User: Here is the target, a Burkholderiaceae type II toxin-antitoxin Phd/YefM family antitoxin, or possibly one domain of it: MQPERNTFTVTVDELDRDPEAVLDKAQTSQVMIYRENEPVAVFVPIDVWCDYLRQLEDAARNAPGNGPVSSQS

The starting design is this 94-residue minibinder: SLLDRYRVIVYRSGTMRMRDVIERALAEAGPDEPPVLVDENGNPVNFLLFVFPRENDDGTLTFGTTHRNEDGIVFDIDAIFDPTTKELRFRPAN

Backbone model:
């Protein structure tokens, strides 16, 4: 498990200049998109996001003690 | 299927500028589910998460997104970005 990952950063201008290169990197890496000096969006690879969502749902079902979701009623 | 439940944004090289795609998506975005970006052949490329950040006292940024699973359960997710280390982490929101 590698919880620390460098996020690649680009500006909107760089993205507009060479979108193919950025999208190619975004297939395997998270890419934070800056407009001027403000982050506005991030590309997250399909597999990365889906794996996180599976881990999130698994943790909620298997949490020690009790999951945060309760349907006791 | 998965794509039917997520908003789709199409990027077509040569016809559209990625800048315009991003700006239009941001203008229409809420803190809801992230859309899926697809290429001109309809192949999924990535998710596009929108950053509406709040600056924390320590200089990190927190922004949120959501996910709805097949059972209709909604998960609120916090993302925390440290602009100094370039670390981006996800964790369940409280």
């Amino acid at each position: 498990m590698q919880p620390e990952r460098n996020t690649f950063t680009v500006t909107v201008d760089e993205l507009d200049r060479d979108p193919e290169a950025v999208l190619d990197k975004a297939q395997t890496s998270q890419v934070m998109i800056y407009r001027e000096n403000e982050p506005v969006a991030v590309f997250v690879p399909i597999d990365v996001w889906c794996d996180y969502l599976r881990q999130l749902e698994d943790a909620a079902r298997n949490a020690p003690g009790n999951g945060p979701v309760s349907s006791q009623s | 299927s998965l794509l039917d439940r997520y908003r789709v944004i199409v990027y077509r090289s040569g016809t559209m500028r990625m800048r315009d795609v991003i700006e239009r998506a941001l203008a229409e975005a809420g803190p809801d589910e992230p859309p899926v970006l697809v290429d001109e052949n309809g192949n999924p490329v990535n998710f596009l998460l929108f950053v509406f950040p709040r600056e924390n006292d320590d200089g990190t940024l927190t922004f949120g997104t959501t996910h709805r699973n097949e059972d209709g359960i909604v998960f609120d997710i916090d993302a925390i970005f440290d602009p100094t280390t370039k670390e981006l982490r996800f964790r369940p929101a409280n």

Where does it sit?

Model: Its first helix lies against target V12, L15, D16 and L23, with binder E23 pairing with target R35. Its strands cover target M32, V42 and F43 and the helical face bearing W49, Y52, L53 and L56. All structures and binding outcomes here are computed predictions rather than measurements.

User: I'm worried that Y to I at position 6, R to Q at 17, L to W at 37 and L to V at 49 might wreck binding. Should I be?

Model: Yes, binding is predicted to worsen. Binder position 6, in a loop, loses its light touch on target L53, while Q17 still grazes target D16. Strand residues W37 and V49 both rest on target F43, but binder K86 loses its backbone hydrogen bond to target T7. No single replacement can be blamed.

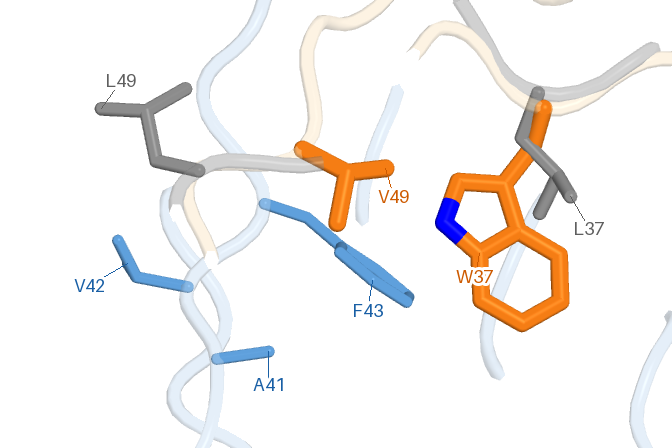
L to V at 49 and L to W at 37 near target A41, V42 and F43, with the old binder overlaid on the new pose, old side chains gray, new ones orange and target residues blue. In every panel, a dashed line is a polar contact in that particular model; the description keeps to bonds found in a majority of the models.

User: Does K to S at position 86 undermine what the running best already does well?

Model: No, it keeps pace in the predictions. This strand position keeps its hydrogen bond to target T7 and adds another. The original bond joins backbone to backbone, which probably makes lysine dispensable. The starting design remains the running best.

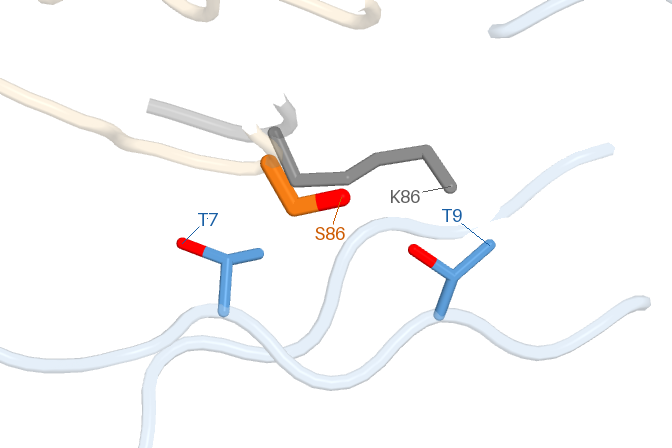
K to S at 86, with target T7 and T9.

User: Is the variant with R to I at position 91 going to bind worse?

Model: No, about equally, by prediction. Either side chain only brushes target Y52 from the binder's last strand, so the charge seems to matter little. The replacement is not kept.

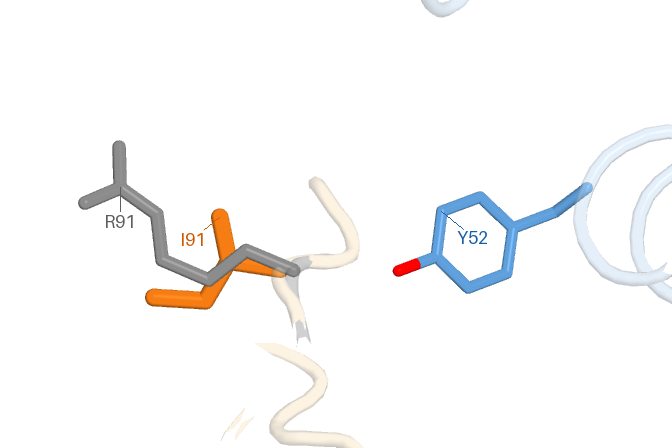
R to I at 91, with target Y52.

User: If L to D at position 48 and T to G at 85 were made, would the binder lose grip?

Model: Yes, its predicted grip loosens sharply. Binder L48 grazes target V42 and F43, whereas D48 bonds to the backbone of target V44 and lies against W49. Burying a charge on that greasy surface may be costly. Loop position 85 has no steady contact either way, though glycine could add unhelpful flexibility.

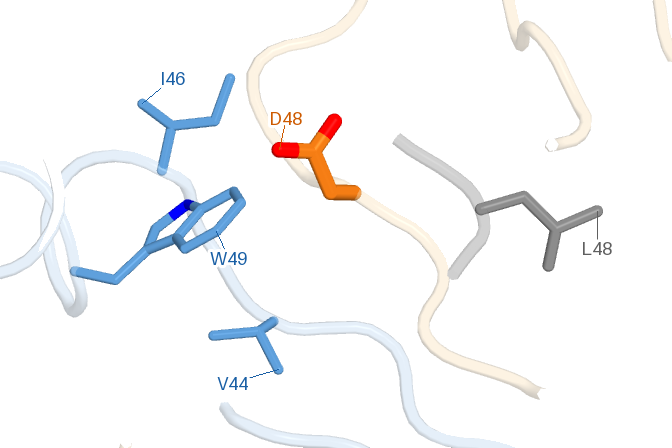
L to D at 48 near target V44, I46 and W49, with the old binder overlaid on the new pose.

User: Should I worry that L to Q at position 61 and F to I at 75 might wreck binding?

Model: Yes, binding is expected to weaken. Both are strand positions. Binder Q61 still meets target P39, but puts a polar group against a nonpolar ring. Binder F75 spans target L56 and E57, while the smaller I75 reaches only L56. Either could contribute.

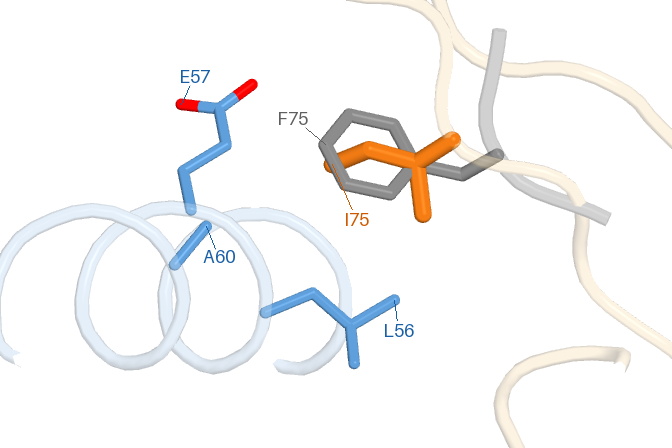
F to I at 75, with target L56, E57 and A60.

User: Do M to K at position 18, L to M at 49, I to K at 77 and F to M at 81 undermine the running best?

Model: Yes, predicted binding falls steeply, and no reliable complex emerges. In the running best, binder M18 sits on target L15 and L23, and binder I77 on target W49, Y52 and L56. Lysines plausibly suit neither hydrophobic patch, though the effects of the new methionines cannot be separated out.

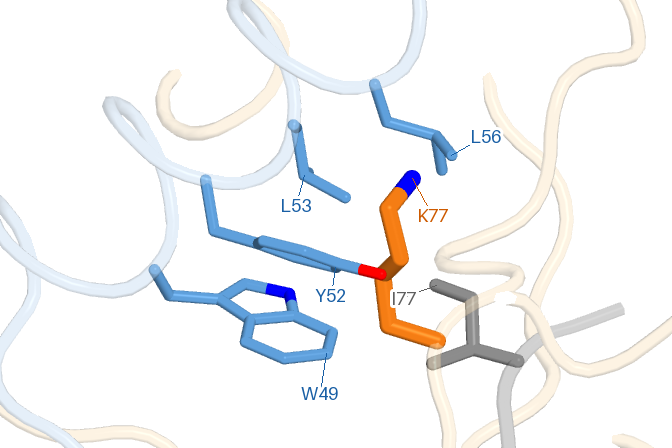
I to K at 77, overlaid on the earlier design's pose, with target W49, Y52, L53 and L56.

User: Is Y to I at position 6, on its own, going to bind worse?

Model: Yes, far worse in the prediction. The binder loses only a faint touch on target L53 at this position, which does not explain so large a drop. The tyrosine may support the binder's own structure.

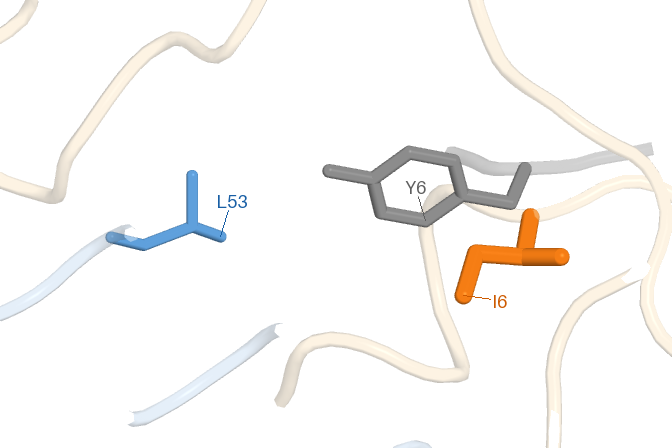
Y to I at 6, with target L53.

User: Would R to N at position 17 cost the binder its grip?

Model: No, its modelled grip stays about the same. Both residues barely reach target D16 from the loop, so arginine's charge appears to add little in this pose. The running best is unchanged.

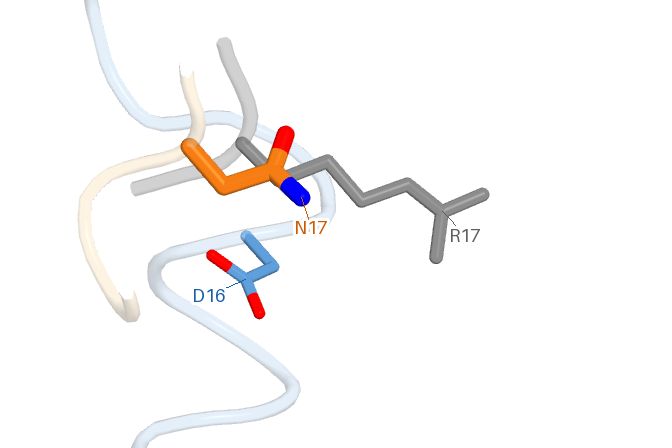
R to N at 17, with target D16.

User: I'm worried about L to F at position 26, L to V at 37, F to Y at 81 and F to N at 90. Should I be?

Model: Yes, binding is predicted to worsen greatly, with no trustworthy placement of the binder. The original residues cover target V40, F43, M32 and the W49 and Y52 pair, respectively. Swapping binder F90 for a small polar residue beside those aromatic rings is one plausible cause.

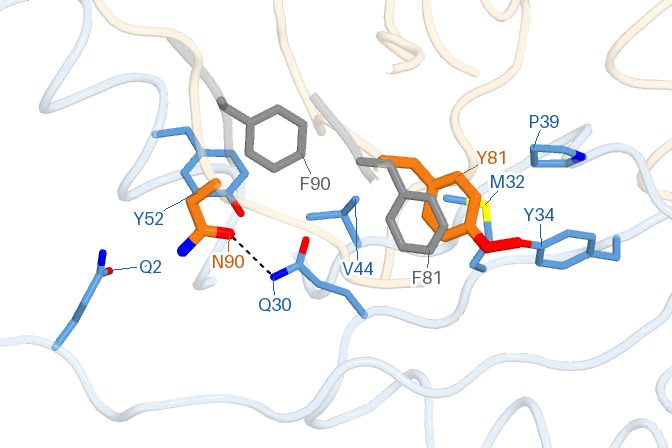
F to N at 90 and F to Y at 81, with target Q2, Q30, M32, Y34, P39, V44 and Y52.

User: Do L to W at position 49 and T to L at 65 undermine the running best?

Model: Yes, the predictions say they do. The binder's new tryptophan presses on target A41 and F43, where leucine only skims A41 and V42. Binder L65 keeps threonine's strand contact with target W49. These contacts don't account for the decline.

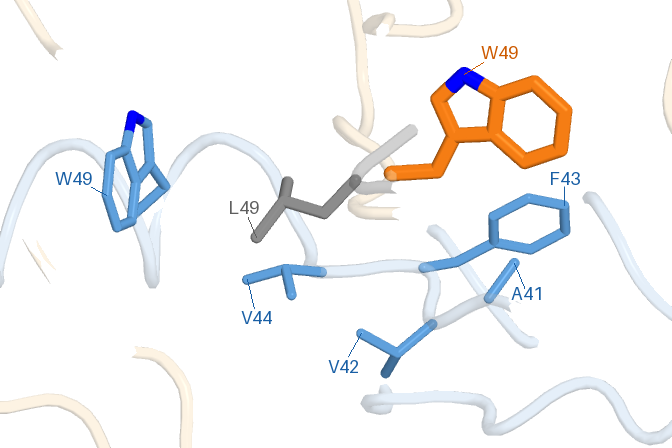
L to W at binder position 49, with target A41, V42, F43, V44 and W49.

User: Will E to K at position 23 with L to Y at 49 bind worse?

Model: Yes, worse, as modelled. Binder Y49 settles on target F43, but the charge reversal in the helix removes the salt bridge to target R35. That loss is a likely contributor, although this is another round in which a large aromatic at 49 accompanies a decline.

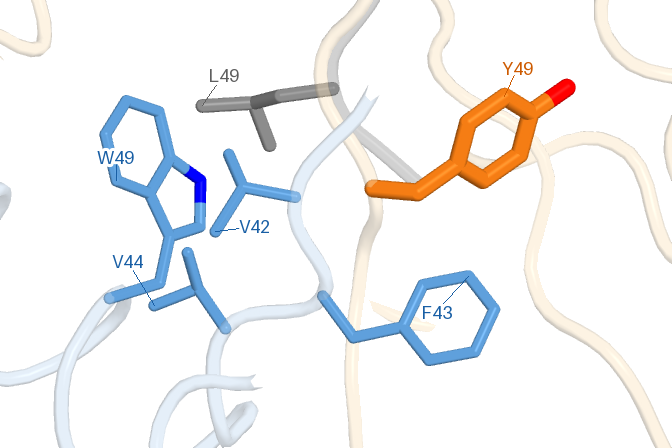
L to Y at 49, with target V42, F43, V44 and W49.

User: If L to I at position 37 were made, would the grip loosen?

Model: No, the predicted grip is about unchanged. Binder I37 loses leucine's contact with target F43, suggesting that this contact is not essential. The starting design still stands.

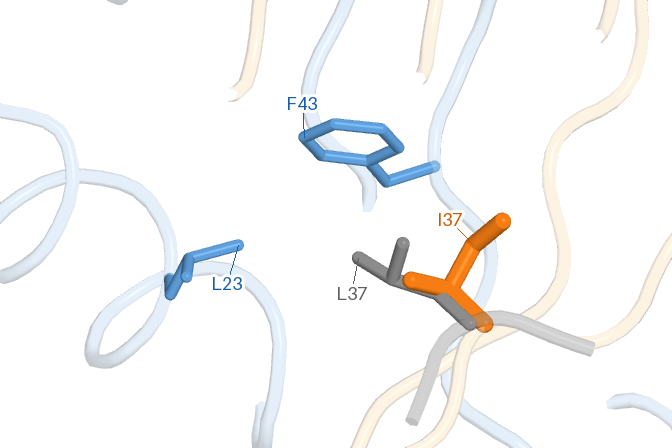
L to I at 37, with target L23 and F43.

User: Might V to F at position 45 wreck binding?

Model: No, it is predicted to enhance it. Binder V45 barely reaches target L23 and I46 from its strand, while the larger ring rests firmly on L23, probably filling spare hydrophobic space. Binder M18 and R19 also gain hydrogen bonds to target D16. This becomes the running best.

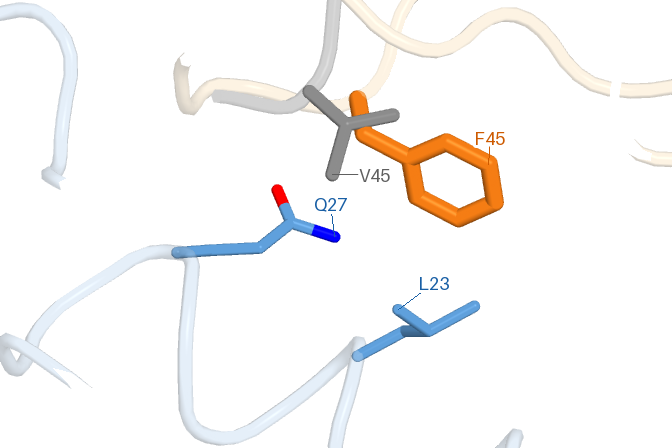
V to F at 45, with target L23 and Q27.

User: Does F to A at position 81 undermine that design?

Model: No, its computed binding keeps pace. Binder F81 covers target M32 and P39, while alanine only grazes M32. Binder P83 now meets target P39 and may compensate. The replacement is not carried forward.

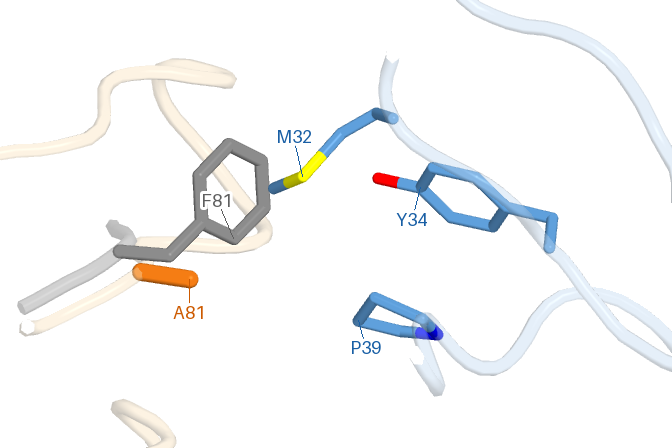
F to A at 81, with target M32, Y34 and P39.

User: Is a variant with Y to M at position 11, I to T at 22, L to V at 37 and F to Y at 75 going to bind worse?

Model: Yes, much worse, by prediction. Binder M11 keeps target L23, but T22 in the helix slackens on target I33, V37 has no steady contact, and Y75 lets go of target A60. The salt bridge to target R35 and a backbone bond to V40 also vanish, so the damage looks widely spread.

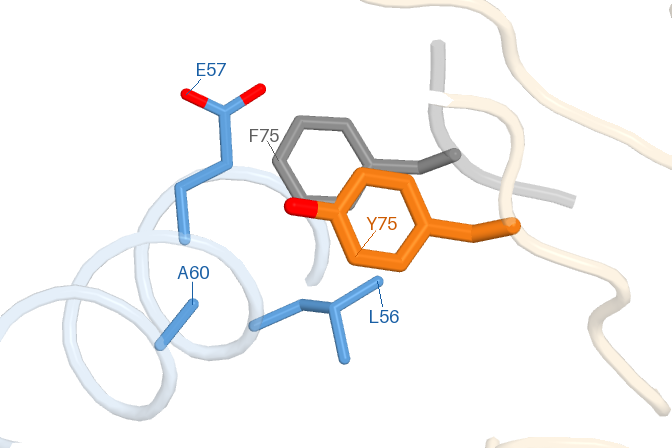
F to Y at 75, with target L56, E57 and A60.

User: Would Y to F at position 11 and F to I at 90 cost it grip?

Model: Yes, its grip is expected to loosen. Binder F11 shifts from target L23 to P19. Binder I90 adds target L53 and L56 to W49 and Y52, but binder I77 loses those same aromatics. The new packing may come at its neighbor's expense.

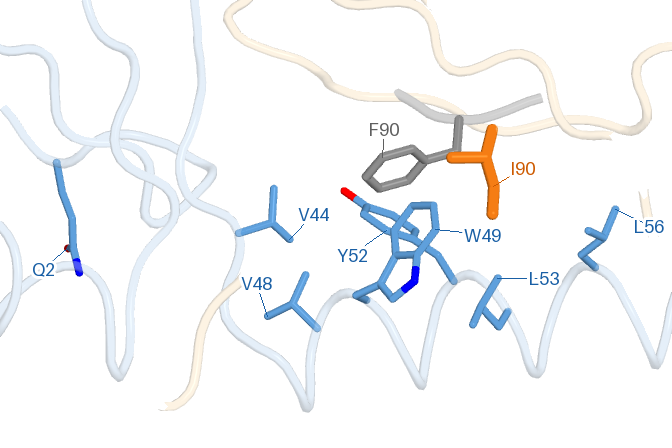
F to I at 90, with target Q2, V44, V48, W49, Y52, L53 and L56.

User: I'm worried I to L at position 77 and F to M at 90 might wreck binding. Should I be?

Model: Yes, binding is predicted to worsen. Binder L77 holds target W49 and L56 but loses Y52, and M90 meets target W49 and Y52 without a ring of its own. Both stay hydrophobic, which suggests that shape matters here too.

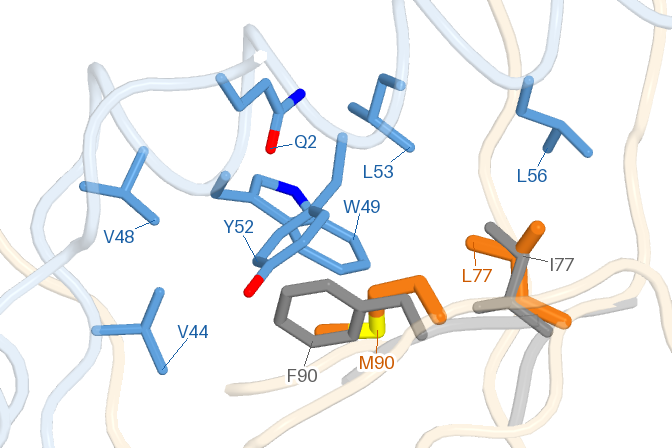
F to M at 90 and I to L at 77, with target Q2, V44, V48, W49, Y52, L53 and L56.

User: Do L to I at position 49 and F to Y at 52 undermine the running best?

Model: No, they are predicted to build on it. Binder I49 stays on target F43, and its branched side chain may favor the strand. In the loop, binder Y52 gives up phenylalanine's contacts with target M32, A41 and V42 and only grazes V40, while binder P53 moves onto target P39 and V40. The contacts don't clearly explain the gain, but both replacements enter the running best.

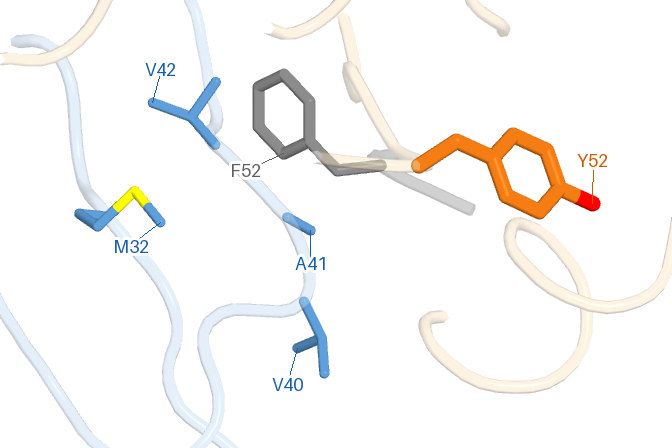
F to Y at binder position 52, with target M32, V40, A41 and V42.

User: Will N to V at position 46, F to I at 50, F to W at 81 and R to E at 89 bind worse?

Model: No, better, according to the prediction. Binder V46 trades asparagine's backbone bond to target I46 for nonpolar packing on target A26, F43 and V44. Binder I50 only skims target V40 and A41, as I49 takes over F50's pairing with target V42, suggesting that the strand slides by one residue. Binder W81 keeps target T7 and M32, adds T9 and hydrogen bonds to Y34. Binder E89 forms a salt bridge with target R5, which arginine would repel. All are kept and share the credit.

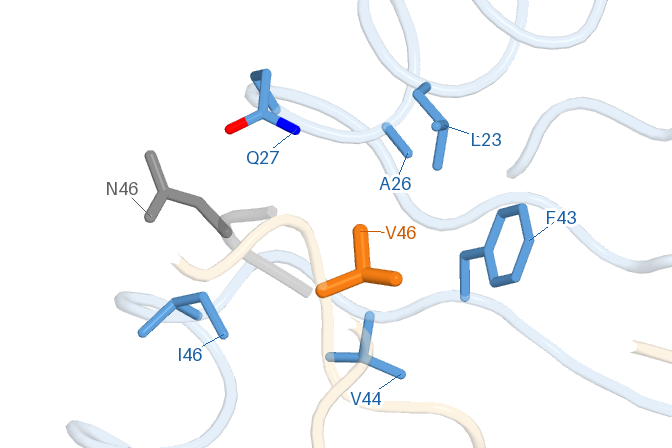
N to V at 46, with target L23, A26, Q27, F43, V44 and I46.

User: Which design is best overall?

Model: That latest one, carrying F45, V46, I49, I50, Y52, W81 and E89. It is predicted to bind far better than the start, with a confidently modelled interface. Its sequence is: SLLDRYRVIVYRSGTMRMRDVIERALAEAGPDEPPVLVDENGNPFVFLIIVYPRENDDGTLTFGTTHRNEDGIVFDIDAIWDPTTKELEFRPAN

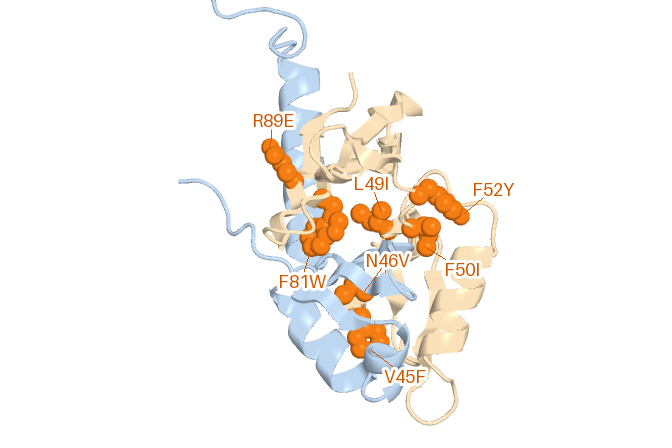
The whole final complex, with the target pale blue, the binder pale orange and side chains that differ from the start as orange spheres.

User: What does this target want from a binder?

Model: The predictions favor a hydrophobic strand paired with the target's own, with binder F47, I49 and V51 bonding to the backbone of target V44, V42 and V40. Alongside it, they favor an aromatic at binder 45 for target L23 and a small nonpolar residue at 46. Binder Y11 and M18 cover target P19 and L23, while F75, I77 and F90 fit the target's W49, Y52 and L56 face. Around the edges, the best design places acids at 23 and 89 opposite target R35 and R5, arginine at 19 opposite target D13 and D16, and tryptophan at 81 beside target Y34.

The predictions disfavor isoleucine in place of binder Y6. Less certainly, since these came in combinations, they argue against charges at 18, 48 or 77, lysine at 23, large aromatics at 49, and replacing F75 or F90.